Mutations in a nanobody designed against the heme-degrading monooxygenase HmoA

The target was the heme-degrading monooxygenase HmoA from Parvularcula, or possibly one domain of it: MTKHAAFYHWKVKSGREEEFEAAWAKVTEDGKSRCGSLGATLSRCDDGTYAAYALWPDKESREKCWLGDQSQTEEAKALVDCTEEKLSEVLMDVKTDMMG

The starting nanobody, numbered sequentially rather than by an antibody scheme, was: QVQLQESGGGLVQTGGSLRLSCKASGRDFSTYHMAWSRQAPGKQREFVASIRSDGSRTYYSGSVKGRFTVSRDNAKETVYLQMNDLKPEDSAVYYCAAFSSDDRRSPMGPFPYWGRGTQVTVSS

Computed backbone of the complex, before any changes:
Amino acid sequence: MTKHAAFYHWKVKSGREEEFEAAWAKVTEDGKSRCGSLGATLSRCDDGTYAAYALWPDKESREKCWLGDQSQTEEAKALVDCTEEKLSEVLMDVKTDMMG
Amino acid sequence: QVQLQESGGGLVQTGGSLRLSCKASGRDFSTYHMAWSRQAPGKQREFVASIRSDGSRTYYSGSVKGRFTVSRDNAKETVYLQMNDLKPEDSAVYYCAAFSSDDRRSPMGPFPYWGRGTQVTVSS
């Protein structure tokens, strides 16, 4: 079975970085507990933008979560409010996983 | 922008059926993923069903799976929810939603646009 991953890159509104980080963590925790997400990492890039790598058991698990139970939570709304721009989103099939 | 108008709600007895419709206007309907959610008084809005923009996949909440069917007609710019074997706990305002995958405001997936809702009441 091929795991599925999503990479995100964002510009966060100036002065709202801590709020963004907190909202991101709650949305991610919800995805793990409700949708079967395998987790994610959030990183601050050297230029001050933010990136995340998220892992799912398969492509369908992610799609179901996003088309179903992820809609309109307070945390998802907060994440939108803190985000200036989504710079990219890349969906990927995991070919080799060497994370320990 | 997309605008959504639900219809087909009403009063029905337990075990009965209703078919909801959601007419979309504005942008190209065939590019939106579509969903139905519902909200009963004093409860949080909950997911009911969704359908991919090309109609190739559908998803259902556990509480409605096997009883409800979501479908779409892209030529009519309409999504449907067929609700069979209705129960009192299905009573709620039902909302249609459209999801744009190209919405820069949505940092972790499609951002939904909601309709105004249609009331479904299932009597004992």

The structures and binding effects described here may be plausible, but all were computed and none was measured.

The first step, Tyr59His + Ser101Glu + Pro107Val, made predicted binding stronger and became the parent sequence. In CDR2, His59 kept the tyrosine's hydrogen bond to target Glu63, trading contact with target Leu67 for Glu60. In CDR3, Val107 preserved the proline's backbone hydrogen bond to target Trp10 and its contacts with Trp10, Leu79, Val80 and Thr83, a largely nonpolar patch suited to either side chain. Glu101 replaced a serine that had no steady contact and brought a negative charge near target Glu89. These contacts did not readily explain the gain.

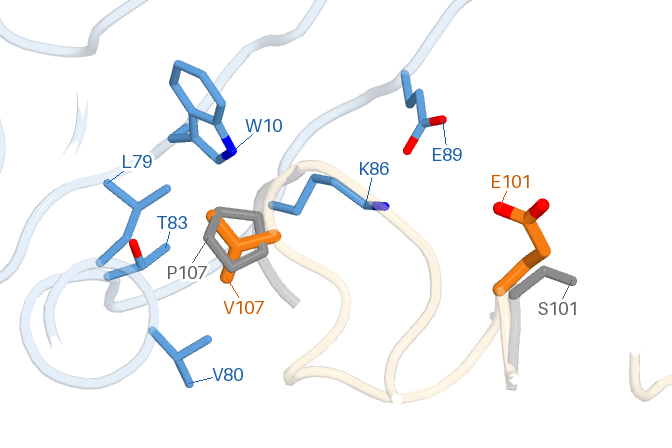
Pro107Val and Ser101Glu near target Trp10, Leu79, Val80 and Glu89, with old side chains in gray, new ones in orange and target residues in blue. Only one of the repeated predictions is pictured each time, with dashes for its possible hydrogen bonds; some don't hold up in repeat predictions, and the text doesn't count them.

Pro110Glu, in CDR3, left predicted binding much weaker and was discarded. The proline had only grazed target Trp66 and Leu67, and the variant could not be placed reliably. A charge was probably costly among such hydrophobic neighbors.

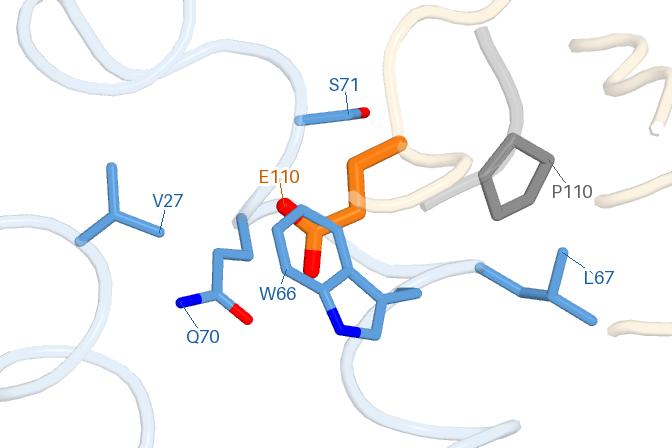
Pro110Glu laid onto the parent's pose, near target Val27, Trp66 and Leu67.

With Val107His, predicted binding was also much weaker, and the valine stayed. No dependable model of the complex emerged. The larger, polar ring may have fitted poorly where valine had nestled against target Trp10, Leu79 and Val80.

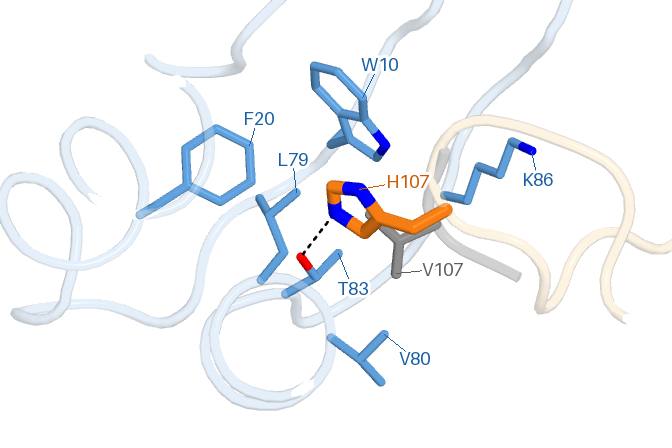
Val107His among target Trp10, Phe20, Leu79, Val80 and Thr83.

His33Met + His59Tyr + Pro112Leu gave weaker predicted binding and was set aside. In the parent, His33 of CDR1 had rested on target Leu67, His59 had hydrogen-bonded to target Glu63, and Pro112 of CDR3 had touched target Ser71. The variant's position was uncertain, so its contacts could not be read and no single mutation could be blamed.

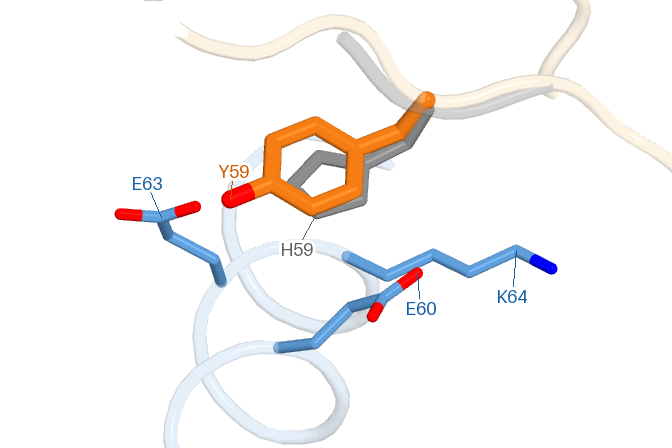
His59Tyr laid onto the parent's pose, beside target Glu60, Glu63 and Lys64.

Ala35Val + Arg52Tyr + Gly109Glu weakened predicted binding greatly and was not kept. The CDR2 mutation removed the charge behind Arg52's salt bridge to target Glu63. The others enlarged small residues in CDR1 and CDR3 that had lightly brushed target Leu67 and Trp66, respectively. Lost charge pairing or crowding could have been responsible, but no reliable arrangement was found.

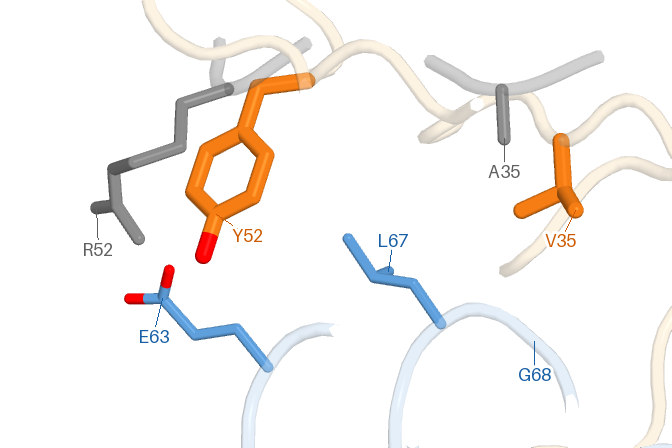
Arg52Tyr and Ala35Val near target Glu63, Leu67 and Gly68.

The next step, Arg57Tyr + Pro110Leu, produced stronger predicted binding and became the parent sequence. In CDR2, Arg57 had formed a salt bridge with target Glu63 but also sat near the like-charged target Lys59, whereas the neutral Tyr57 lay against target Lys64 and Leu67. Unlike the loosely engaged proline, Leu110 reached target Val27, Ala76, Leu79 and Val80, all hydrophobic helix residues. The nanobody shifted: its Phe99 met target Trp66, its Ser50 gained a hydrogen bond to the backbone of target Leu67, and its His59 lost the bond to target Glu63. Better nonpolar burial was a likely benefit, although neither mutation was tested alone.

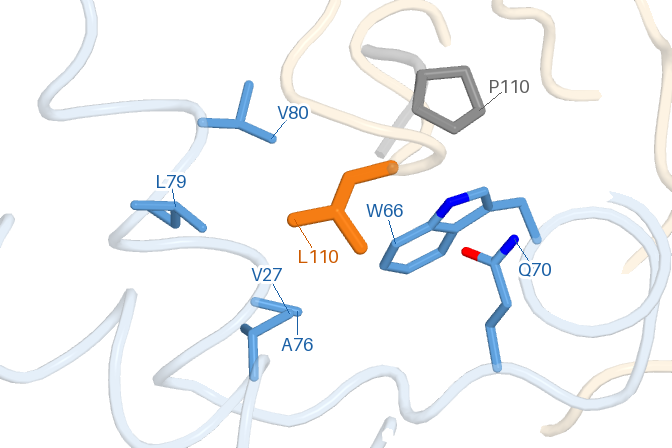
Pro110Leu with the old nanobody laid onto the new pose, near target Val27, Trp66, Ala76, Leu79 and Val80.

For Leu110Met + Phe111Asn + Pro112Phe, all in CDR3, predicted binding was far weaker, and the parent was retained. The step replaced the leucine in the hydrophobic patch along with two residues that had only skimmed the target, Phe111 at Trp66 and Gln70, and Pro112 at Val80. Changing three consecutive residues may have reshaped the loop, though the model was too uncertain to tell.

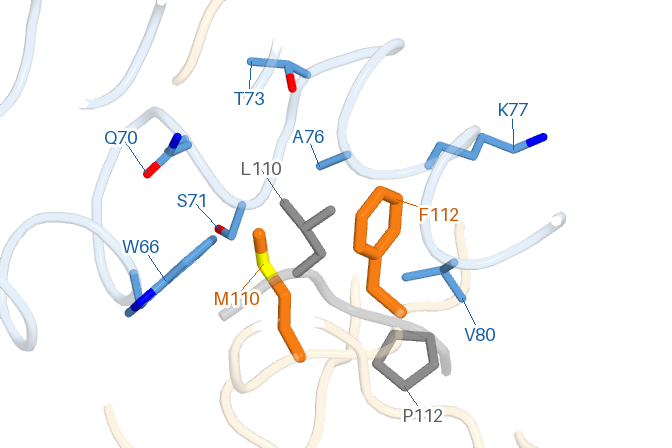
Leu110Met and Pro112Phe near target Trp66, Gln70, Ala76 and Val80.

His33Pro + Val107Trp + Gly109Asn was likewise predicted to bind much more weakly and was dropped. The variant had no trustworthy placement. Proline could have distorted CDR1 where His33 had met target Leu67, tryptophan could have overfilled the valine's site by target Trp10, and asparagine added bulk near target Trp66. Their effects could not be separated.

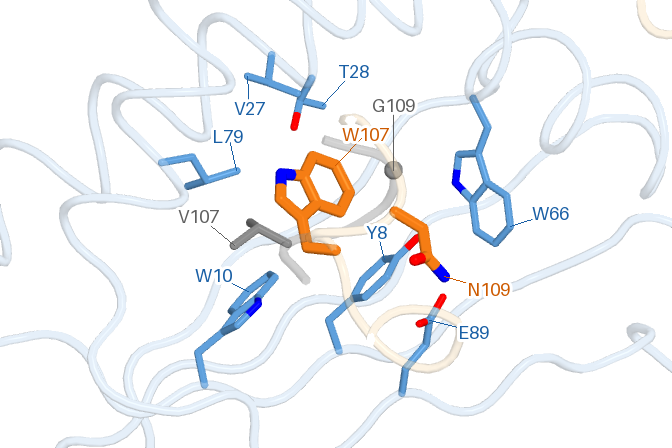
Val107Trp and Gly109Asn near target Tyr8, Trp10, Trp66 and Leu79.

Met108Gly alone made predicted binding much weaker and was rejected. This CDR3 methionine had lain among the aromatic target residues Tyr8, Trp10, Trp24 and Trp66, which suit a flexible, nonpolar side chain. Without it the complex could not be modelled with confidence, suggesting that it served as an anchor.

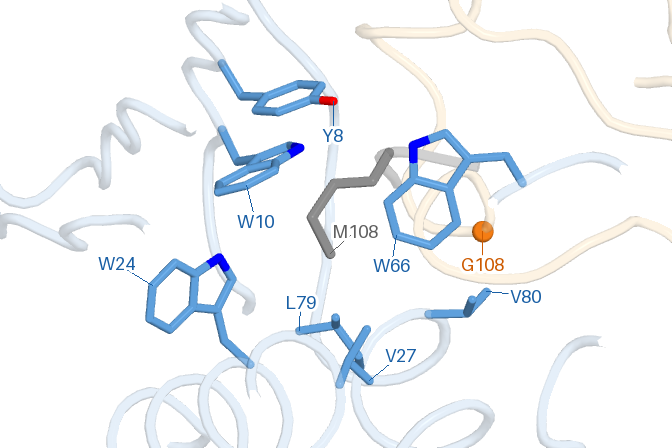
Met108Gly laid onto the parent's pose, among target Tyr8, Trp10, Trp24 and Trp66.

Pro112Val yielded stronger predicted binding and was carried forward. Where the proline had made only glancing contact with target Val80, the valine settled against it. A closer fit between two small hydrophobic side chains probably accounted for the gain.

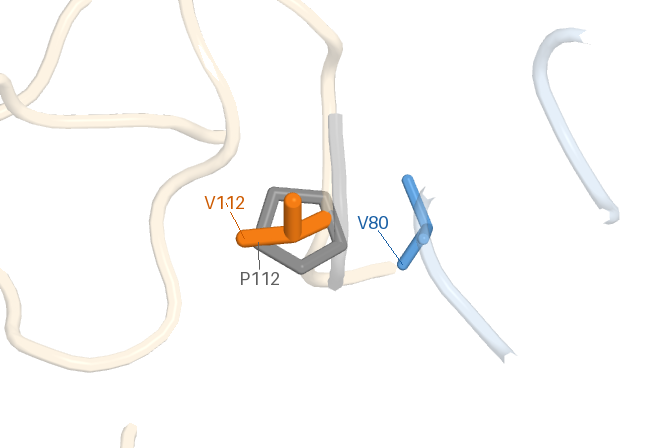
Pro112Val beside target Val80.

After Phe99Ser, in CDR3, predicted binding was stronger again, and this variant became the parent sequence. The phenylalanine had contacted target Trp66 and Leu67, while the serine made no lasting contact. Elsewhere, nanobody Arg52 gained a salt bridge to target Glu60, Ser50 moved against target Leu67 and framework Phe47 met target Gln72, as a few other contacts lapsed. Removing the ring may have let the surfaces settle together, but the site's own contacts did not explain the result.

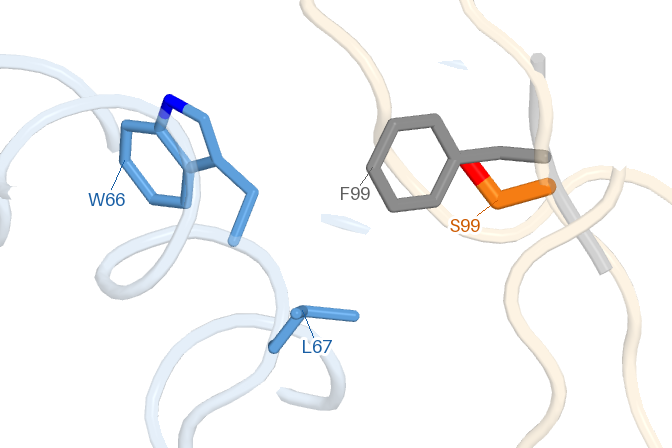
Phe99Ser near target Trp66 and Leu67.

Ser50Leu + Asp103Glu + Val107His led to far weaker predicted binding and was not adopted. Leucine removed the CDR2 hydroxyl available to bond with the backbone of target Leu67, while Asp103 in CDR3 had been only marginally in touch with target Lys86. The variant's contacts were unresolved. Val107His had already been damaging by itself and may have been enough here.

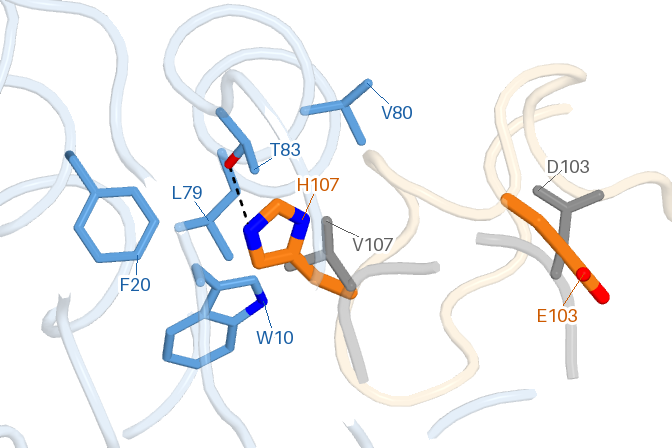
Val107His and Asp103Glu, shown with target Trp10, Phe20, Leu79 and Val80.

Glu101Gln left predicted binding essentially unchanged, so the glutamate remained. By this stage Glu101 formed a salt bridge with target Arg62 while still lying near target Glu89. Glutamine kept the backbone hydrogen bond to target Lys86 and the contact with Glu89 but gave up both the attraction and the repulsion, which may have cancelled out.

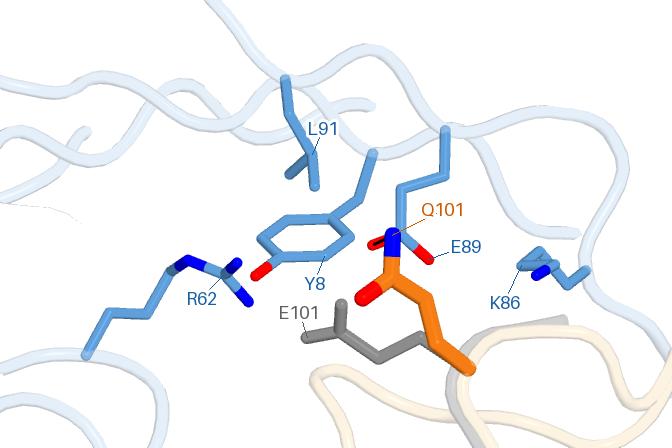
Glu101Gln near target Arg62, Lys86 and Glu89.

Arg105Lys, in CDR3, made little difference to predicted binding and was not carried forward. The arginine had no steady partner, and the lysine only just reached target Glu84, consistent with a conservative exchange at the edge of the interface.

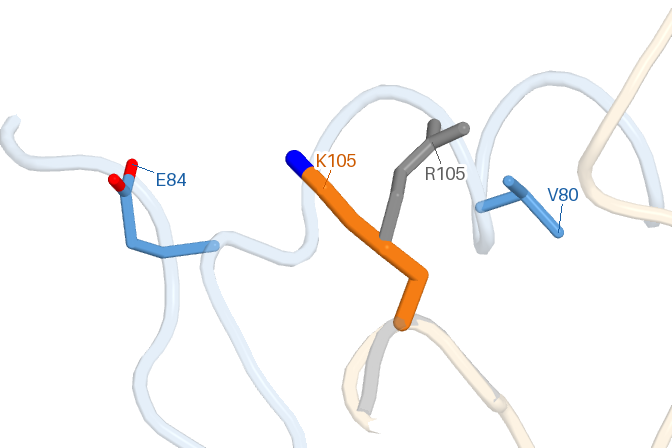
Arg105Lys near target Val80 and Glu84.

With Ser106Asp + Met108Tyr + Leu110Phe, all in CDR3, predicted binding became much weaker, and the parent stood. Asp106 added a salt bridge to the serine's contact with target Lys86 and a backbone hydrogen bond to target Trp10, but lay near the negative target Glu89. Tyr108 and Phe110 kept their predecessors' contacts and both reached target Val27, with the tyrosine also hydrogen-bonding to target Trp24. Nanobody Glu101 lost its salt bridge to target Arg62. The added contacts did not explain the loss, although two rigid rings may have crowded the site.

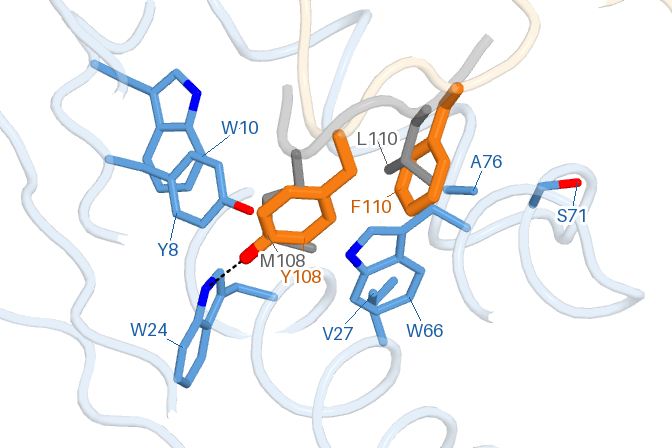
Leu110Phe and Met108Tyr among target Tyr8, Trp10, Trp24, Val27 and Trp66.

Val107His, applied alone to the current parent, again gave much weaker predicted binding and was discarded. This time the histidine could be placed: it kept the valine's contacts with target Trp10, Leu79, Val80 and Thr83 and hydrogen-bonded to Thr83. However, nanobody Glu101 and Ser106 lost their close contacts with target Glu89 and Lys86, respectively. One hydrogen bond apparently did not repay the cost of a bulkier, polar group in this patch.

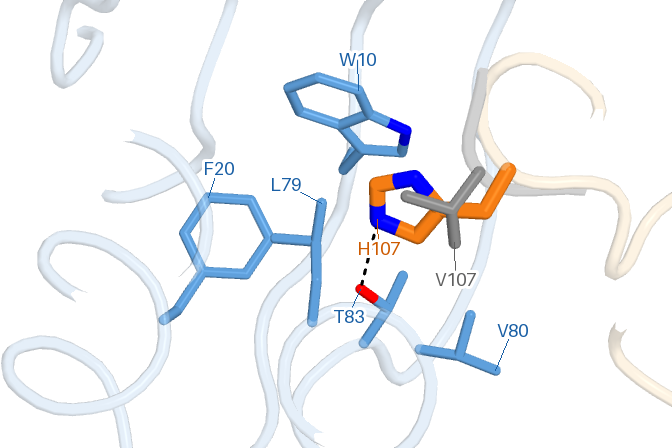
Val107His among target Trp10, Phe20, Leu79, Val80 and Thr83.

The best design carried Arg57Tyr + Tyr59His + Phe99Ser + Ser101Glu + Pro107Val + Pro110Leu + Pro112Val. Its predicted binding was much stronger than that of the starting nanobody, and its interface was modelled with confidence.

Its sequence was: QVQLQESGGGLVQTGGSLRLSCKASGRDFSTYHMAWSRQAPGKQREFVASIRSDGSYTHYSGSVKGRFTVSRDNAKETVYLQMNDLKPEDSAVYYCAASSEDDRRSVMGLFVYWGRGTQVTVSS

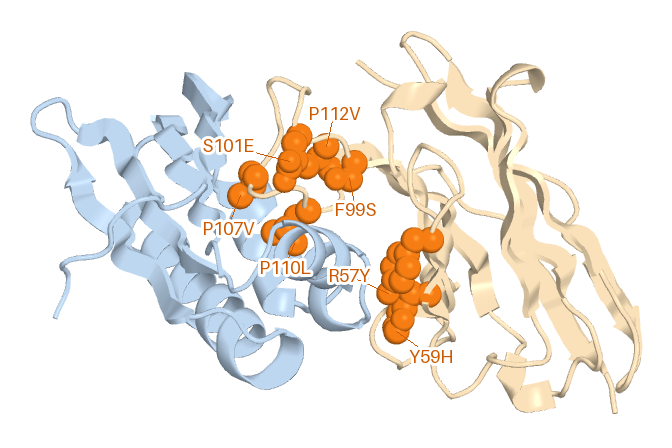
The whole final complex, with the target in pale blue, the nanobody in pale orange and side chains that differ from the start as orange spheres.

Overall, the predictions favored aliphatic side chains of moderate size in CDR3: Val107 against target Trp10, Leu79, Val80 and Thr83; Met108 against target Tyr8, Trp10 and Trp66; Leu110 against target Trp66, Ala76 and Val80; and Val112 against target Val80. Nanobody His33, Ser50 and Tyr57 surrounded target Leu67, and serine was preferred to phenylalanine at nearby position 99. Polar contacts completed the interface, with nanobody Arg52 paired to target Glu60, His59 to target Asp69 and Arg104 to target Glu85, while positions 101 and 105 tolerated conservative changes. The predictions argued most clearly against histidine at nanobody position 107, glycine at 108 and glutamate at 110. Large aromatic rings at 107, 108 and 110 also accompanied much weaker predicted binding, though they were tried only alongside other mutations.